# Mutations in a nanobody designed against the molybdopterin synthase sulfur carrier subunit

The target is the molybdopterin synthase sulfur carrier subunit from Thermodesulfobacteriota.

Target sequence: MGLLFMALKVFLSSTLRKYYPGYESSAGIDFHLEEGTSVAALLRNLKIPQKWVKIVMVDGVNAAFDHPLEGNERVAFFPPVGGG

Starting nanobody, numbered sequentially rather than by an antibody scheme: QVQLVESGGGLVQAGGSLRLSCAASGRTFSDFTFGWFRQAPGKEREFVAAISSLGGRTYYADSVKGRFTISRDNAKNTVYLQMNSLKPEDTAVYYCAAADLGPILTTTAGIYDYWGQGTQVTVSS

Nothing here has been assayed, and all structures and effects on binding are a model's predictions.

## 1. Leu105Phe

The starting design serves as the first template. Its CDR3 residue Leu105 forms a backbone-to-backbone hydrogen bond with His32, on a target strand. Leu105Phe ranks about level with the template and is not adopted. Phenylalanine keeps the bond and packs against His32, while binder Leu101 loses contact with target Leu46, so gain and loss may cancel.

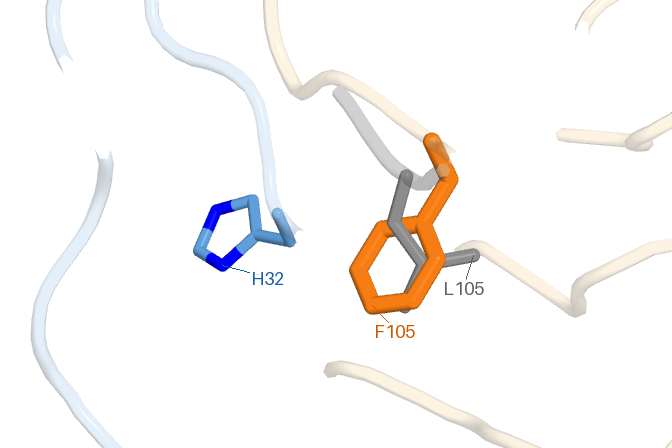
Leu105Phe beside target His32, with the old side chain in gray, the new one in orange and target residues in blue. Here and below, any dashes link polar atoms that lie close in one sampled model; a bond that most other predictions lack is treated as absent in the text.

## 2. Ile111Phe

Ile111, in CDR3, rests on a hydrophobic patch formed by target Tyr20, Ile29 and Phe31. Replacing it with phenylalanine is computed to be unfavorable. The mutant has no reliable pose, but a rigid ring may fit this patch less well than a compact aliphatic group.

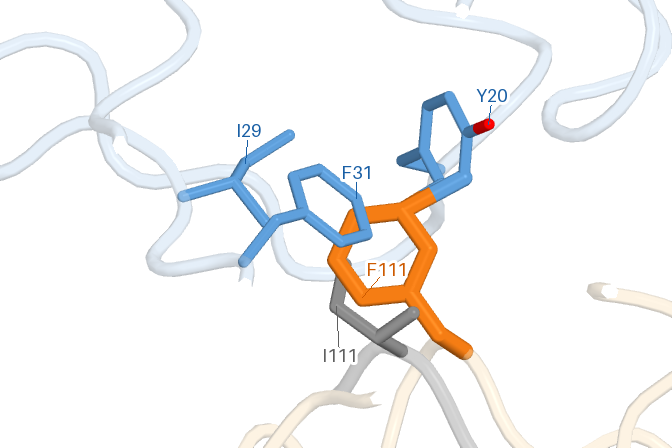
Ile111Phe with target Tyr20, Ile29 and Phe31.

## 3. Ile111Ser

Ile111Ser places a small polar residue at the same position, facing target Tyr20, Ile29 and Phe31. It ranks lower than the template. Its binding mode is uncertain, though serine presumably offers too little nonpolar surface to cover these side chains.

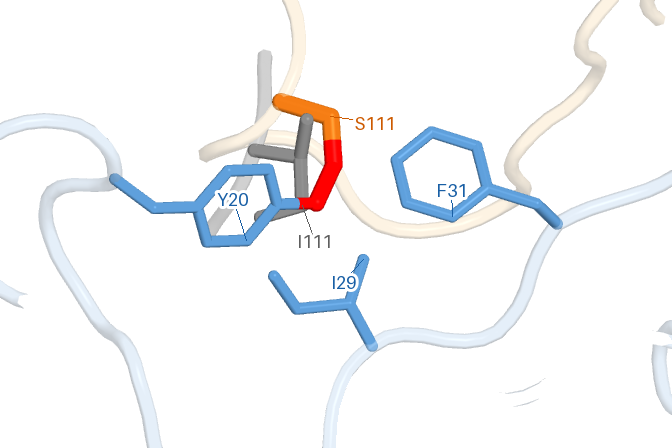
Ile111Ser with target Tyr20, Ile29 and Phe31.

## 4. Thr108Leu

In the template, CDR3 residue Thr108 lies against target Ile29. The leucine mutant is inferior by the score. It cannot be placed with confidence, leaving the cause open; the longer side chain may lack room despite having a hydrophobic neighbor.

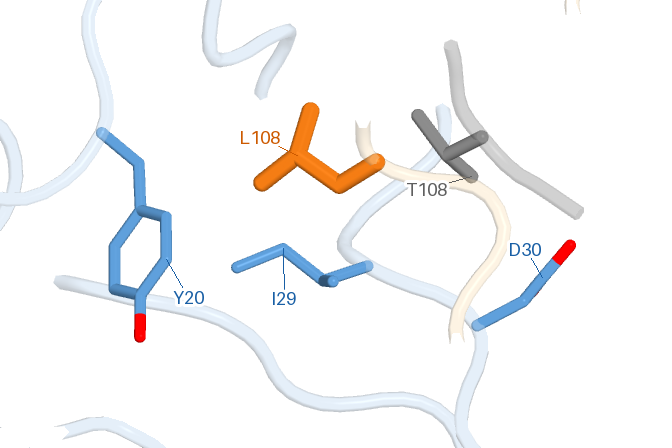
Thr108Leu near target Tyr20, Ile29 and Asp30.

## 5. Arg57Ile

Arg57, in CDR2, only grazes target His32, Leu33 and Glu34. Arg57Ile ranks higher and becomes the template.

Isoleucine packs against Leu33 and Glu34, suggesting that a short nonpolar side chain suits this loop better than a long, flexible one that forms no salt bridge. CDR3 contacts also shift. Binder Pro103 and Leu105 now pack on target Asn45 and His32, respectively, while binder Leu101 loses its packing with Leu46, and Ile111 with Phe31.

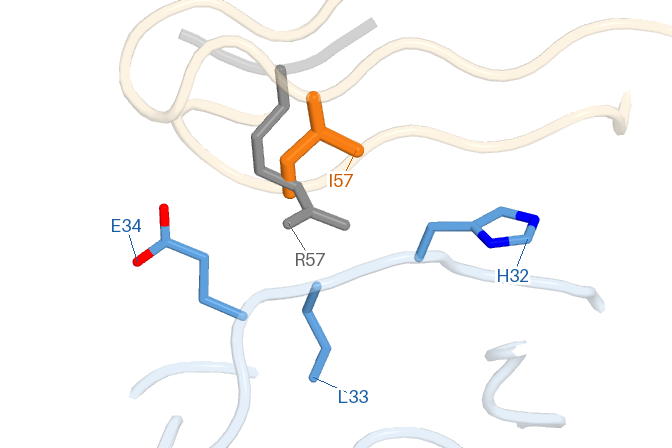
Arg57Ile with target His32, Leu33 and Glu34.

## 6. Ile104Phe

Ile104, in CDR3, sits between a strand and a helix of the target, touching Phe31, Leu33, Leu42 and Asn45. Phenylalanine here is computed to be strongly unfavorable. No dependable pose emerges, and a plausible explanation is that the ring is too bulky for this largely hydrophobic pocket.

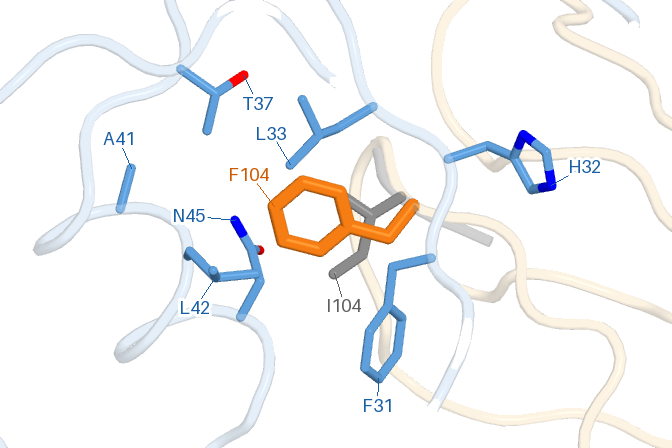
Ile104Phe, laid onto the template's pose, with target Phe31, His32, Leu33, Thr37, Ala41, Leu42 and Asn45.

## 7. Ile104Ala

Ile104Ala trims the side chain that meets target Phe31, Leu33, Leu42 and Asn45 to a methyl group. This mutant ranks far lower than the template. Its placement is also uncertain, but alanine would probably leave the pocket underfilled. Taken with the phenylalanine result, this suggests a narrow size requirement.

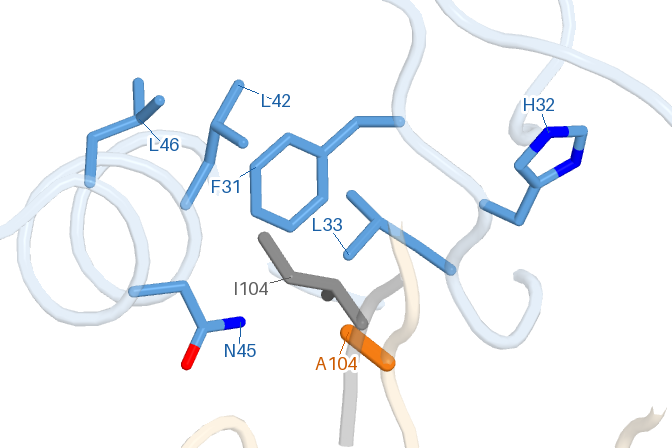
Ile104Ala with target Phe31, His32, Leu33, Leu42, Asn45 and Leu46.

## 8. Leu101Ile

CDR3 residue Leu101 makes only glancing contact with target Tyr20, Phe31, Asn45 and Leu46. Exchanging it for its isomer isoleucine is unfavorable by the score. The model settles on no clear pose, so contacts cannot explain the result. Branching closer to the backbone might disturb the loop.

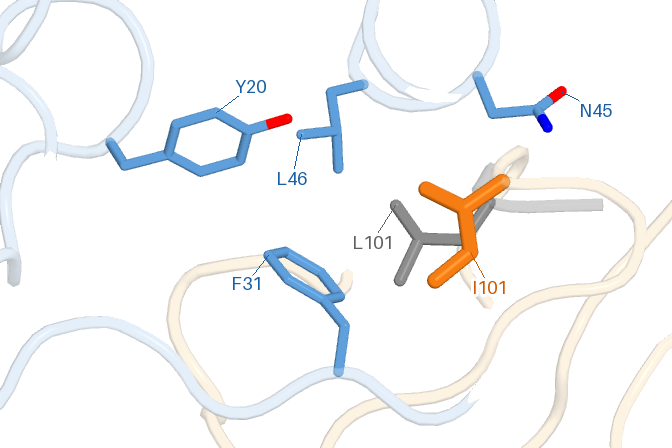
Leu101Ile among target Tyr20, Phe31, Asn45 and Leu46.

## 9. Gly56Arg

Gly56, in CDR2, has no consistent contact with the target. The arginine mutant is superior by the score and is carried forward alongside Ile57. Arg56 lies against target Glu34 and forms a salt bridge with it, the likely source of the gain. The original arginine at 57 made no such bridge, so the charge appears to depend on exact placement.

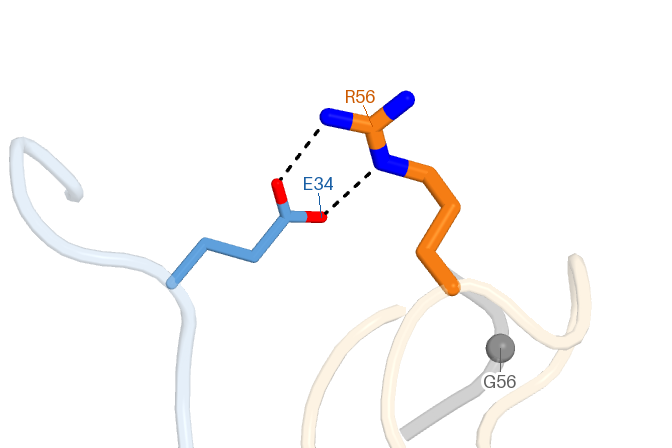
Gly56Arg with target Glu34.

## 10. Ile111Tyr

In the current template, Ile111 touches target Tyr20 and Ile29. Ile111Tyr ranks lower. Tyrosine keeps both contacts and also reaches Phe31, while binder Asp100 trades its packing on target Lys47 for a backbone hydrogen bond to that residue. The added contacts do not account for the decline, but all three substitutions at 111 are consistent with a preference for a medium-sized aliphatic side chain.

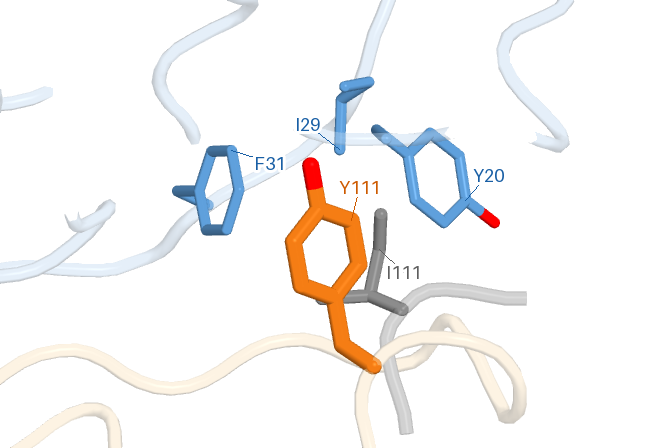
Ile111Tyr with target Tyr20, Ile29 and Phe31.

## 11. Tyr59Gly

Tyr59, in CDR2, packs against target His32. Removing its side chain with Tyr59Gly is computed to be unfavorable. Glycine makes no lasting target contact, although binder Asp100 gains a backbone hydrogen bond to target Lys47. The lost ring contact probably matters more, and glycine may also loosen the binder's backbone.

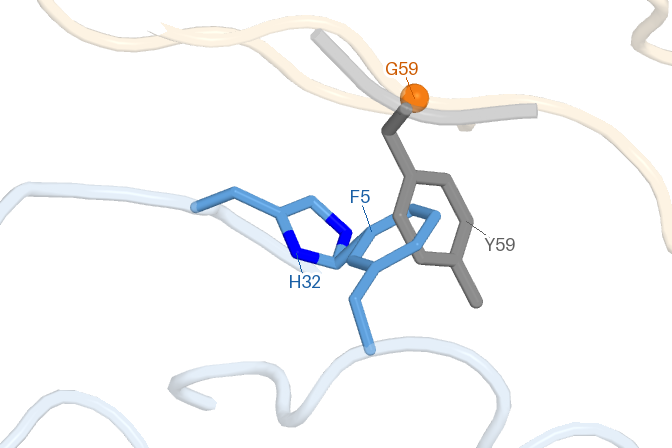
Tyr59Gly near target Phe5 and His32.

## 12. Pro103Leu

Pro103, in CDR3, rests against Asn45 of the target helix. Pro103Leu ranks higher, and this mutant takes over as the template, retaining Arg56 and Ile57.

The backbone of Leu103 forms a hydrogen bond with Asn45, and neighboring Ile104 exchanges its contact with target Leu42 for one with Leu46. Removing the proline ring may let the loop settle differently against the helix, with leucine's side chain possibly helping to hold that shape.

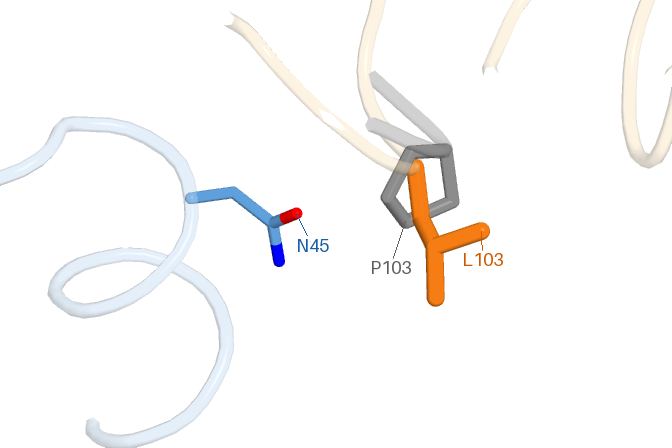
Pro103Leu with target Asn45.

## 13. Leu105Val

Leu105 now both packs on target His32 and shares a backbone-to-backbone hydrogen bond with it. The valine mutant is markedly inferior by the score. Both interactions persist, so the contacts do not explain the drop. Valine is shorter than leucine or the tolerated phenylalanine and branches nearer the backbone, which might make for a poorer fit.

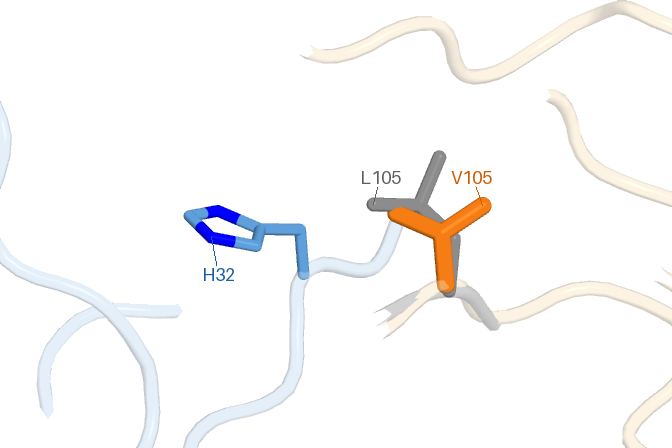
Leu105Val with target His32.

## 14. Gly102Lys

Gly102, in CDR3, only brushes target Asn45. Lysine at this position ranks far lower. Lys102 gains a backbone hydrogen bond to Asn45, which leaves the outcome unexplained by contacts. The loop may need a conformation that glycine adopts easily, or may have no space for a long, charged side chain.

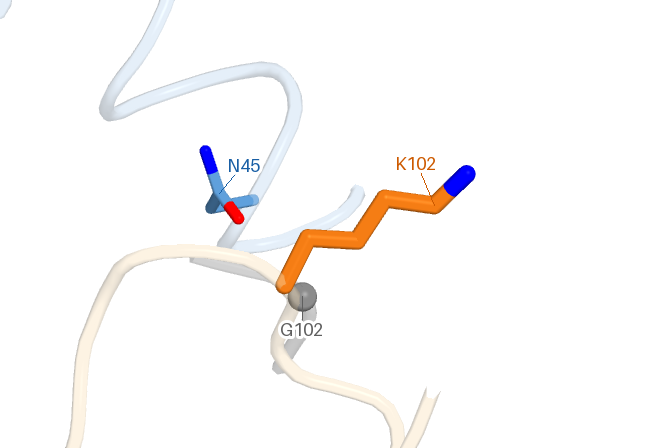
Gly102Lys with target Asn45.

## 15. Ile104Ala

Ile104Ala is tested again on the current template, where the isoleucine contacts target Phe31, Leu33, Asn45 and Leu46. The mutation is computed to be strongly unfavorable here as well. Once more the pose is unresolved, suggesting that the adopted mutations cannot compensate for an underfilled pocket.

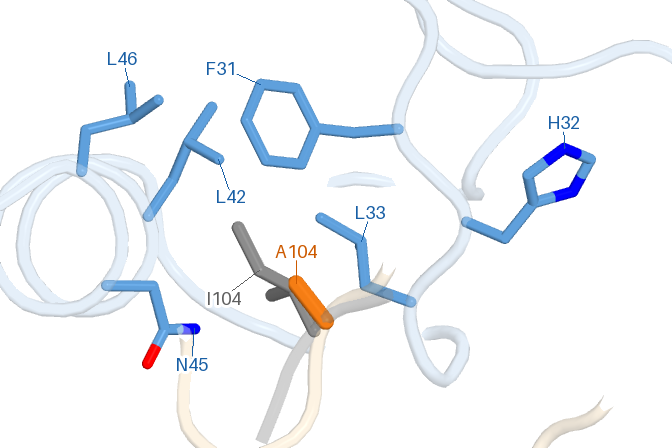
Ile104Ala with target Phe31, His32, Leu33, Leu42, Asn45 and Leu46.

## 16. Leu103Asn

Leu103Asn puts a polar amide on the residue whose backbone bonds to target Asn45. By the score, the mutant is far inferior. The hydrogen bond disappears, and Asn103 only skims target Glu34 and Asn45. Since asparagine has the same backbone groups as leucine, the side chain apparently influences whether that bond forms.

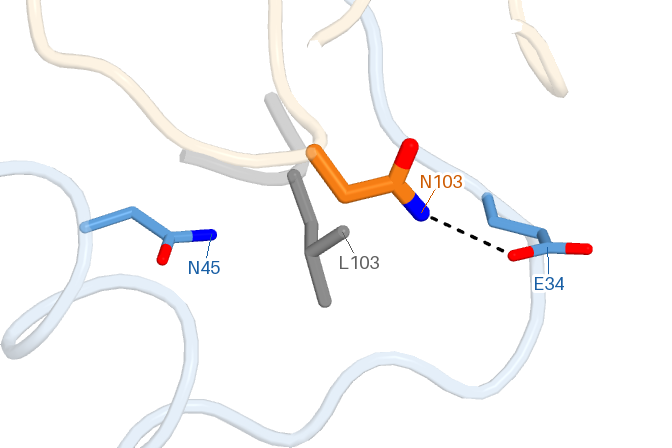
Leu103Asn with target Glu34 and Asn45.

## 17. Leu103Gln

Leu103Gln introduces a longer amide at the same site, where leucine's backbone bonds to target Asn45. It ranks much lower than the template. Gln103 lacks the bond and makes only marginal contact with target His32, Leu33 and Asn45. Freedom from proline is evidently not enough, and the position seems to prefer a nonpolar side chain as well.

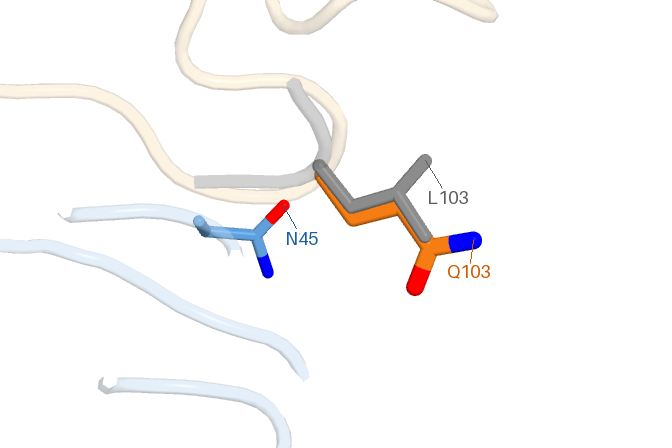
Leu103Gln with target Asn45.

## The final design and what the target favors

The best design is mutant 12, which carries Gly56Arg/Arg57Ile/Pro103Leu. It ranks far higher than the starting nanobody, and its interface is predicted with moderate confidence.

Final sequence: QVQLVESGGGLVQAGGSLRLSCAASGRTFSDFTFGWFRQAPGKEREFVAAISSLGRITYYADSVKGRFTISRDNAKNTVYLQMNSLKPEDTAVYYCAAADLGLILTTTAGIYDYWGQGTQVTVSS

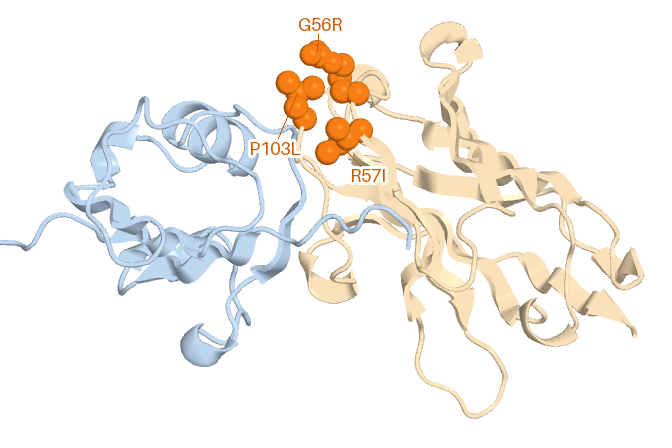
The final complex, with the target in pale blue, the binder in pale orange and the side chains that differ from the start as orange spheres.

The predictions favor medium-sized aliphatic side chains on the target's hydrophobic face. Binder Ile104 occupies the pocket lined by Phe31, Leu33, Asn45 and Leu46, while Ile111 covers Tyr20 and Ile29, and Leu101 meets Phe31. The loop appears to need glycine at 102 and prefers leucine at 103, whose backbone bonds to target Asn45.

Along the target strand, binder Leu105 pairs with the backbone of His32, and Thr106 bonds to that of Asp30, though Thr106 was never varied. From CDR2, the predictions favor a ring at 59 against His32 and a nonpolar residue at 57 against His32, Leu33 and Glu34. Complementary charges complete the interface, with binder Arg56 bridging to target Glu34 and the untested Asp100 to Lys47.

The predictions disfavor aromatic or small residues at 104 and 111, polar amides at 103, lysine at 102 and glycine at 59. They also weigh against leucine at 108 and against two seemingly conservative changes, isoleucine at 101 and valine at 105.